The surface that this binder covers is built mostly from β-strands, with loops at its edges. It mixes aromatic side chains, which offer flat faces for packing, with many arginines, which carry positive charge. It belongs to a YdhG-like domain-containing protein from unclassified Chloroflexota, and the sequence shown may be only one domain of it. Everything below is computed, not measured: a structure prediction model's score for the interface, rather than a laboratory assay, decides each verdict.

Target sequence: MPTPASVEEYIAALPEAQRGPLQQLRAAVVGAAPEATEVITYQMPGLRLDDRFLVSYAAYRRHYSLFPASDAVVETLGDEVRPYLAGRGTIRFPADRPIPVDLVRRIVEVRLREHAAHGRRR

Starting binder sequence: DELEEILKELEKELDEAFNEMFEVMKEIQEVKEEIYKKKKSGSGSGSKSEVKKEVRIIERLEKNIKILIKKAAYIEKKIDKVEEAIEAKDDQ

Predicted starting complex, target first:
Amino acid sequence: MPTPASVEEYIAALPEAQRGPLQQLRAAVVGAAPEATEVITYQMPGLRLDDRFLVSYAAYRRHYSLFPASDAVVETLGDEVRPYLAGRGTIRFPADRPIPVDLVRRIVEVRLREHAAHGRRR
Amino acid sequence: DELEEILKELEKELDEAFNEMFEVMKEIQEVKEEIYKKKKSGSGSGSKSEVKKEVRIIERLEKNIKILIKKAAYIEKKIDKVEEAIEAKDDQ
């Protein structure tokens, strides 16, 4: 798939079954960080805040991914996020179930606090 | 059944490729944060050589991302063929 020029192009190129769920994921991510800007990086949608990376997400064959599962995300959300952790920094939501949008919102909120702490401490 | 085992192996390979891709993305973000801190702190003249080295590291890591994207696409094509073979077998 060529690199989409926008998140809308990314979604339009998905198989139809994935478009609804990915739009729900997008809405939860964008809604939790209204001051962030939507971008495409490495062929996947994401958010930047103050020109710094905040989150990215994507649709795959059997799951939807949300990145990153930072140490702060894992420590703060604990057992609520642990079933979805994959590898060493990714969150995966199985495609055969609804995306837990309230959890997505809370993940992004942790990322926002983490982002603010880095800017404030210096 | 043999086809289903091949499918499971391919799906494992695909998962590993995605995990590696996100590990490289994590490393890229860490290096970008170091560059950001140097620019924000106002120590830029003393950091120019260090930032140039960090940019080269990011460029190398971005090449790895592109390789992993291509690898994942190739594995997905193999999965498609195996799934087609499974469907053809089930239709008999």
């Amino acid at each position: 798939m060529p690199t989409p020029a926008s998140v809308e192009e990314y979604i339009a190129a998905l198989p139809e079954a994935q478009r609804g769920p990915l739009q729900q994921l997008r809405a939860a991510v964008v809604g939790a960080a209204p001051e962030a800007t939507e971008v495409i990086t490495y062929q996947m949608p994401g958010l930047r805040l103050d020109d710094r990376f905040l989150v990215s997400y994507a649709a795959y064959r059997r799951h939807y991914s949300l990145f990153p599962a930072s140490d702060a995300v894992v420590e703060t959300l604990g057992d609520e996020v642990r079933p979805y952790l994959a590898g060493r920094g990714t969150i995966r939501f199985p495609a055969d179930r609804p995306i837990p949008v309230d959890l997505v919102r809370r993940i992004v909120e942790v990322r926002l606090r983490e982002h603010a702490a880095h800017g404030r401490r210096r | 059944d043999e086809l289903e085992e091949i499918l499971k192996e391919l799906e494992k390979e695909l998962d590993e490729a995605f995990n590696e891709m996100f590990e490289v993305m994590k490393e890229i973000q860490e290096v970008k944060e170091e560059i950001y801190k140097k620019k924000k702190s106002g120590s830029g003249s003393g950091s120019k050589s260090e930032v140039k080295k960090e940019v080269r590291i990011i460029e190398r890591l971005e090449k790895n991302i592109k390789i992993l994207i291509k690898k994942a696409a190739y594995i997905e094509k193999k999965i498609d063929k195996v799934e087609e073979a499974i469907e053809a077998k089930d239709d008999q």

The binder is a minibinder whose two helices, joined by a flexible glycine-serine linker, both touch the target. In the starting model, helix 1 supplies Phe18, Phe22 and Met25 for packing and several acids facing target arginines. Helix 2 reaches target Tyr42 and Gln43 through Glu62, Ile65 and Ile69, and target Arg61 and Arg62 through Asp80 and Glu83. This design is the first incumbent, the design each new variant must beat.

The first variant carries K32E, on helix 1. The substitution is computed to be favorable, by a plain margin, and becomes part of the incumbent. Lys32 makes only marginal contact with target Tyr42, whereas Glu32 forms a salt bridge with target Arg48. The likely reason is charge: an acid suits a neighboring arginine, and a lysine does not.

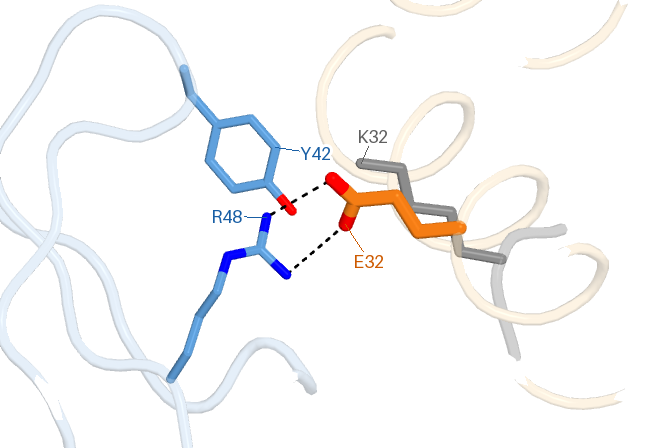
Close-up of K32E, with the old side chain gray, the new one orange, and target residues Tyr42 and Arg48 blue. In every panel, a dashed line is a polar contact in that particular model; only those that persist from model to model count as bonds in the text.

Next comes K66P, on helix 2. This one is computed to be plainly unfavorable, so the incumbent stands. Lys66 hydrogen-bonds to target Thr3 and packs against Thr3 and Gln43; Pro66 keeps only a faint touch on Gln43. Proline also fits poorly inside a helix, which may add to the loss, and the nearby contacts of Glu62 and Ile65 with Gln43 vanish as well.

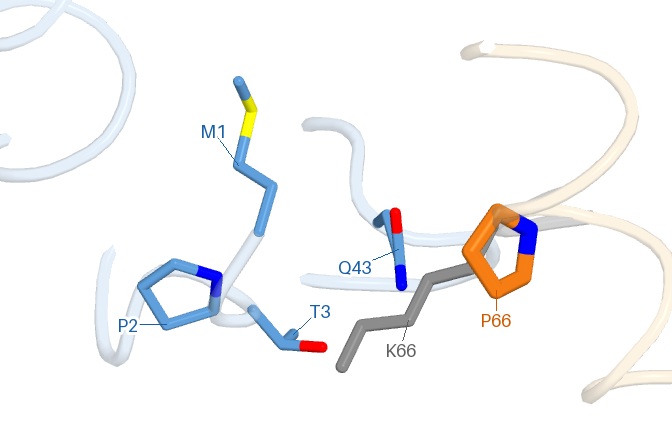
Close-up of K66P, with target residues Met1, Pro2, Thr3 and Gln43.

The substitution F22V trims a large aromatic side chain on helix 1 to a small aliphatic one. It is computed to be favorable, again plainly, and Val22 joins the incumbent. Phe22 packs against target Arg88 and Gly89, while Val22 rests on Phe67, Gly89 and Thr90. The smaller side chain probably fits this spot better. Elsewhere, binder Glu11 regains a salt bridge with target Arg62.

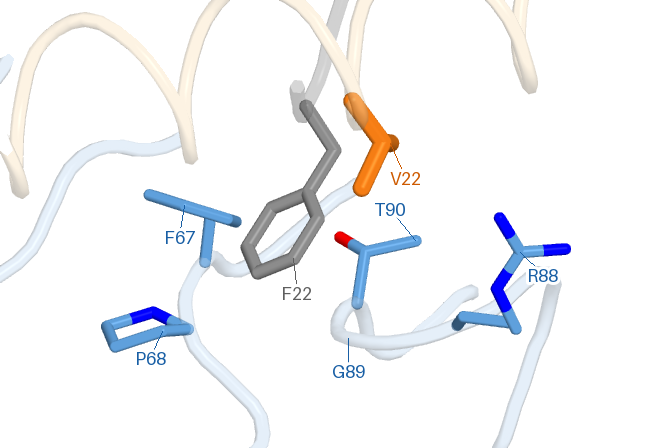
Close-up of F22V, with target residues Phe67, Pro68, Arg88, Gly89 and Thr90.

With I28T, a greasy side chain on helix 1 gives way to a smaller, more polar one. The change is computed to be neutral, and the incumbent is kept. Both Ile28 and Thr28 pack against target Tyr42, which may be why little changes, although a few neighboring contacts disappear.

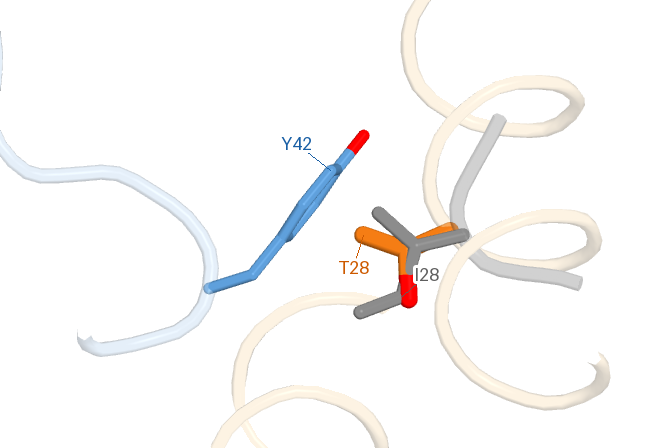
Close-up of I28T, with target residue Tyr42.

The following variant pairs D15Y with K26M, both on helix 1. Together they are computed to be strongly unfavorable, and neither is kept. Asp15 gives up its salt bridge with target Arg92, and Tyr15 packs on His63 instead. Lys26 loses its packing on Phe67 and its hydrogen bond to the backbone of Arg88, while Met26 settles against Pro68 and Gly89. The binder's predicted placement also shifts. Losing polar and charged partners is a plausible cause, but the pair cannot show which substitution does the damage.

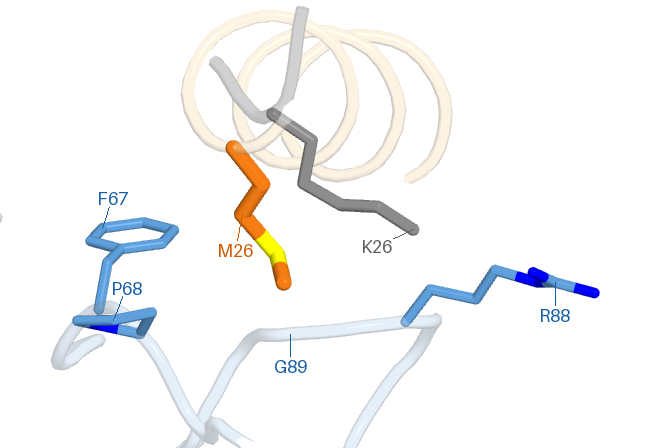
Close-up of K26M, with target residues Phe67, Pro68, Arg88 and Gly89.

On helix 2, I69M exchanges one hydrophobic side chain for another. It is computed to be neutral, leaving the incumbent in place. Ile69 and Met69 both pack on target Gln43, and their similar character probably explains the small effect.

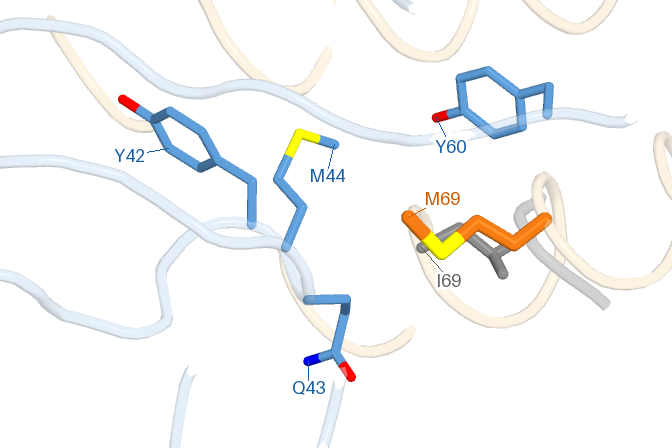
Close-up of I69M, with target residues Tyr42, Gln43, Met44 and Tyr60.

Another pair joins E11L and K26P on helix 1. The combination is computed to be unfavorable by a large margin, and the incumbent remains. Leu11 still packs on target Arg62 but cannot form the salt bridge that Glu11 makes. Pro26 loses Lys26's packing on Phe67 and its hydrogen bond to the backbone of Arg88. Proline's poor fit within a helix may contribute, though the two substitutions are not separated.

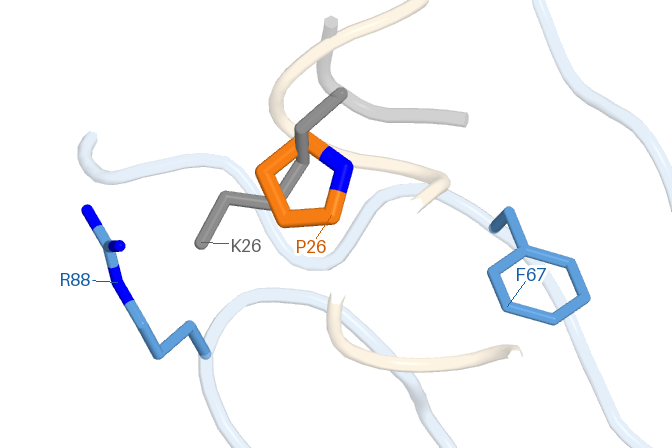
Close-up of K26P, with target residues Phe67 and Arg88.

Now E23D, on helix 1, is combined with K77A, on helix 2. The pair is computed to be favorable, a plain gain, and both substitutions enter the incumbent. Asp23 keeps the salt bridge with target Arg88 that Glu23 makes, and binder Glu16 now forms one with Arg88 too. Lys77 has no steady target contact, and Ala77 scarcely meets Arg61. The added acidic contact with Arg88 may help, but how the credit divides between the two substitutions is unknown.

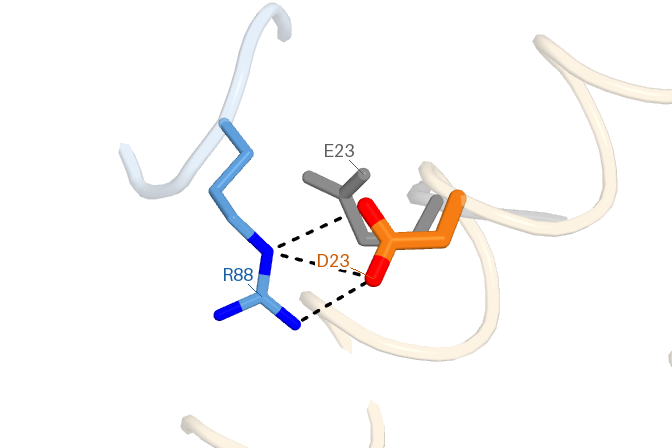
Close-up of E23D, with target residue Arg88.

L14F places an aromatic ring on helix 1 where Leu14 has no steady target contact. The variant is computed to be strongly unfavorable, so Leu14 stays. Phe14 does gain packing on target Tyr60 and His63, but Phe18 of the binder already packs there. The extra bulk may crowd the site, and Glu16 loses its salt bridge with Arg88.

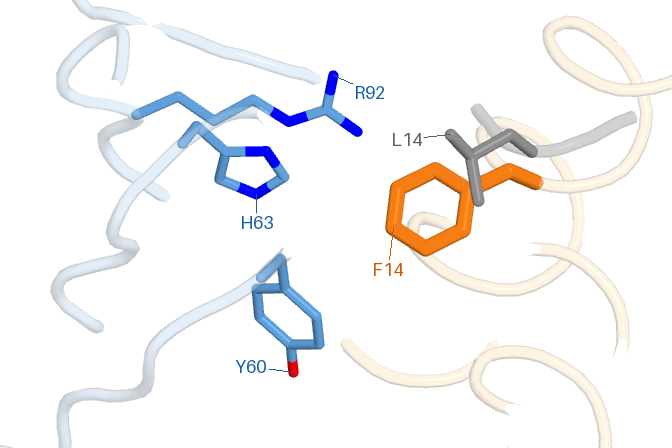
Close-up of L14F, with target residues Tyr60, His63 and Arg92.

E76D shortens an acid on helix 2 without changing its charge. It is nevertheless computed to be unfavorable, and by a large margin; Glu76 is retained. Asp76 keeps both the hydrogen bond to the backbone of target Arg61 and the packing on that residue, and adds packing on Tyr60. The local contacts therefore do not explain the result. Farther away, Glu16 loses its salt bridge with Arg88, and Val22 and Lys26 each lose a packing contact.

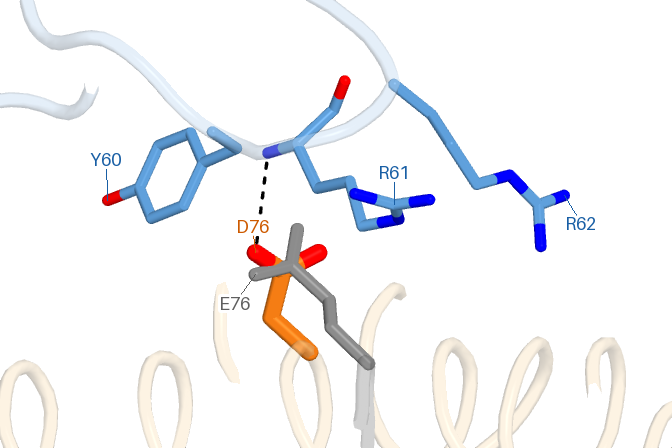
Close-up of E76D, with target residues Tyr60, Arg61 and Arg62.

N19D introduces a new negative charge on helix 1. It is computed to be neutral, and the incumbent does not change. Asn19 packs on target Arg88; Asp19 does so too and adds a salt bridge. Glu16, however, loses its own salt bridge with the same arginine, so one acid may simply be replacing another.

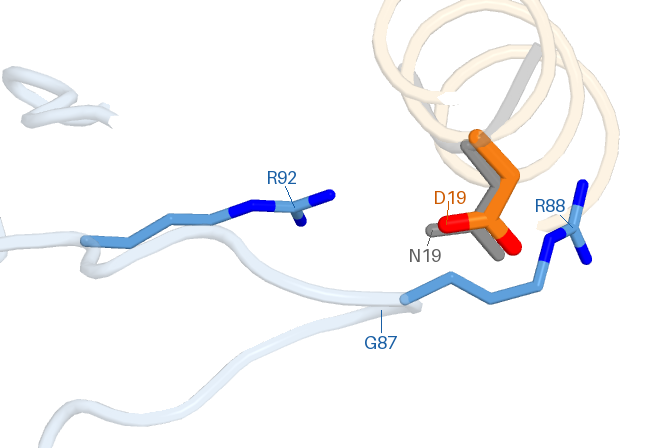
Close-up of N19D, with target residues Gly87, Arg88 and Arg92.

On helix 2, K70D is tried alongside E76D. The double variant is computed to be plainly unfavorable, and the incumbent holds. Position 70 hardly meets the target with either residue, while Asp76 shows the same local contacts it has alone. The loss fits the earlier result for E76D, whose cause remains unclear, and the separate effect of K70D is not known.

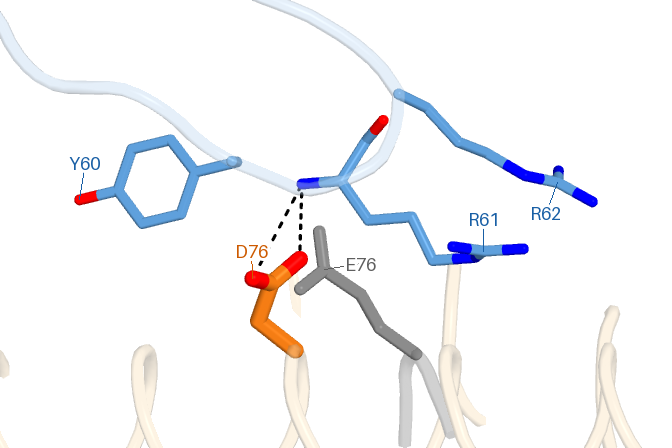
Close-up of E76D, with target residues Tyr60, Arg61 and Arg62.

E33R, on helix 1, and E62R, on helix 2, each turn an acid into a base. The pair is computed to be strongly unfavorable and is dropped. Glu33 has a salt bridge with target Arg52, and Glu62 hydrogen-bonds to Gln43 and to the backbone of Tyr42 and Gln43. Neither new arginine holds a steady target contact. Reversing charge near an arginine is a likely handicap at position 33, but the share of each substitution is not resolved.

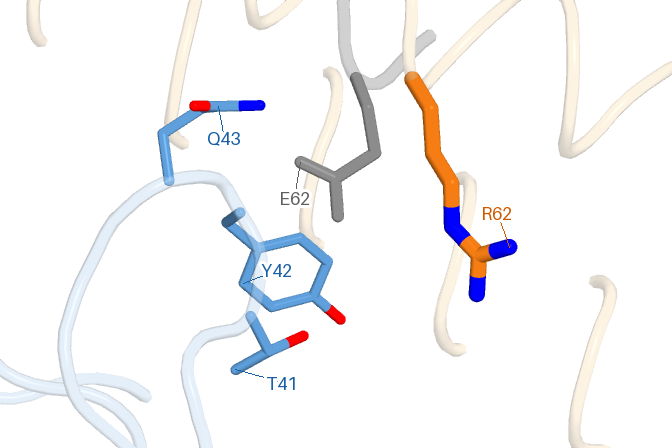
Close-up of E62R, with target residues Thr41, Tyr42 and Gln43.

L14F returns, this time with F18E, one helical turn away on helix 1. Together they are computed to be neutral, so the incumbent is unchanged. Phe14 packs on target Tyr60 and His63, while Glu18 forms a salt bridge with Arg92 and a hydrogen bond to Ser65. Phe14 may stand in for the aromatic contact that Phe18 supplies in the incumbent, without the crowding suspected when both rings are present.

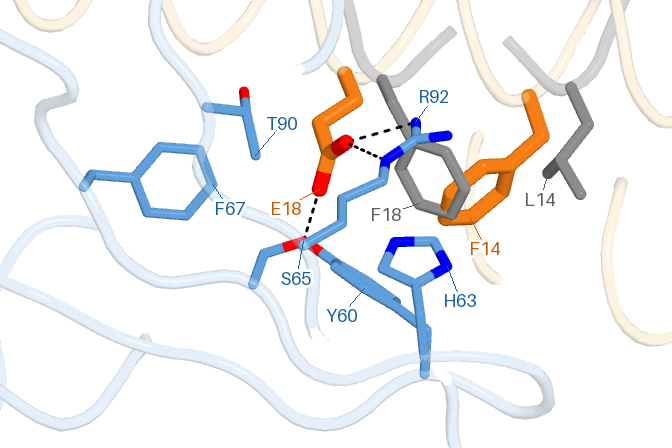
Close-up of L14F and F18E, with target residues Tyr60, His63, Ser65, Phe67, Thr90 and Arg92.

F18E is also tried alone. On its own it is computed to be unfavorable, plainly so, and Phe18 stays. Glu18 gains the salt bridge with Arg92 and the hydrogen bond to Ser65, but it no longer packs on His63. With Leu14 in place, no aromatic side chain makes up for the missing ring, which probably outweighs the new polar contacts.

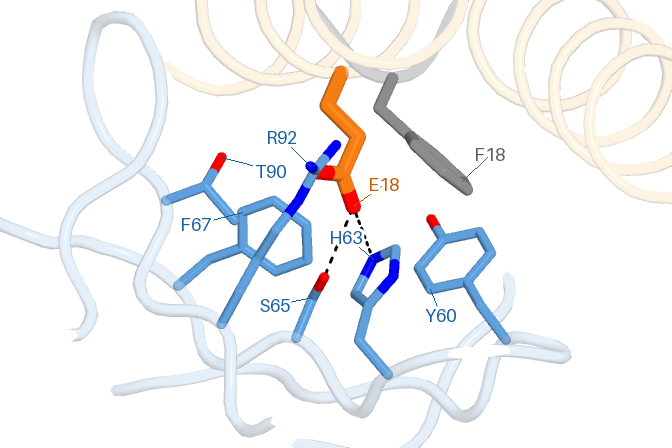
Close-up of F18E, with target residues Tyr60, His63, Ser65, Phe67, Thr90 and Arg92.

E62F puts an aromatic ring on helix 2 in place of an acid. The substitution is computed to be unfavorable, by a plain margin, and Glu62 is kept. Phe62 still packs on target Tyr42, but it loses the hydrogen bonds to Gln43 and to the backbone of Tyr42 and Gln43. Packing alone apparently does not replace that polar network.

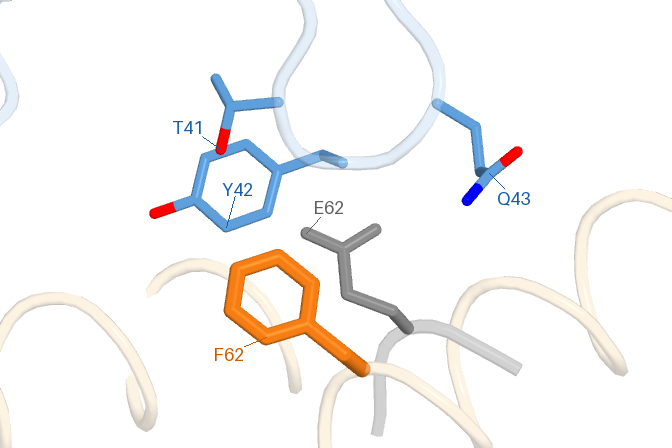
Close-up of E62F, with target residues Thr41, Tyr42 and Gln43.

The best design overall is therefore the incumbent carrying K32E, F22V, E23D and K77A. It is predicted to be far better than the starting design, with a confidently modelled interface, though whether it really binds is unknown.

Best binder sequence: DELEEILKELEKELDEAFNEMVDVMKEIQEVEEEIYKKKKSGSGSGSKSEVKKEVRIIERLEKNIKILIKKAAYIEAKIDKVEEAIEAKDDQ

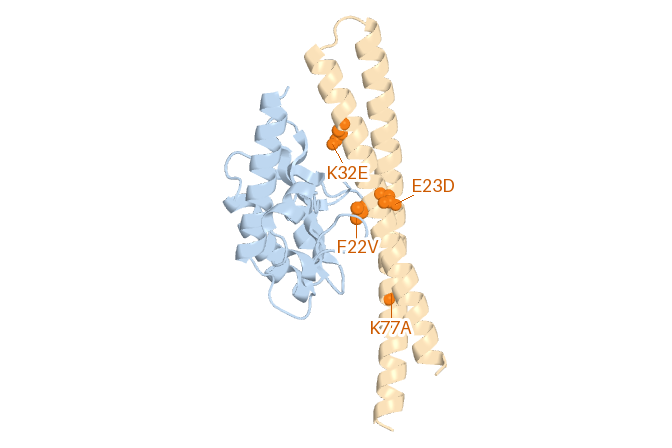
The whole complex, with the target pale blue, the binder pale orange, and side chains that differ from the start shown as orange spheres.

For this target, the predictions favor a helix 1 that sets acids against arginines. Glu32 facing Arg48 has the clearest support, since it was tested alone. Asp23 facing Arg88 belongs to a favorable pair, and an extra acid at position 19 adds nothing. Glu11, Asp15 and Glu33 also pair with arginines, but were replaced only within unfavorable pairs, so their individual value is unproven.

Between these acids, the patch around Tyr60 and His63 appears to want one aromatic side chain, from position 18 or possibly 14, but not both. Position 22 favors a small aliphatic residue over a phenylalanine. Position 28 tolerates either isoleucine or threonine against Tyr42.

On helix 2, position 62 favors a side chain that can hydrogen-bond around Tyr42 and Gln43; phenylalanine fails there, and arginine fares badly in a pair. Position 66 favors lysine over proline, and position 69 accepts either isoleucine or methionine. Glu76 is best left alone, even though the contacts do not say why. Above all, the predictions advise against proline within the helices, against basic residues placed near the target's arginines without a compensating contact, and against judging a substitution only by the contacts it gains.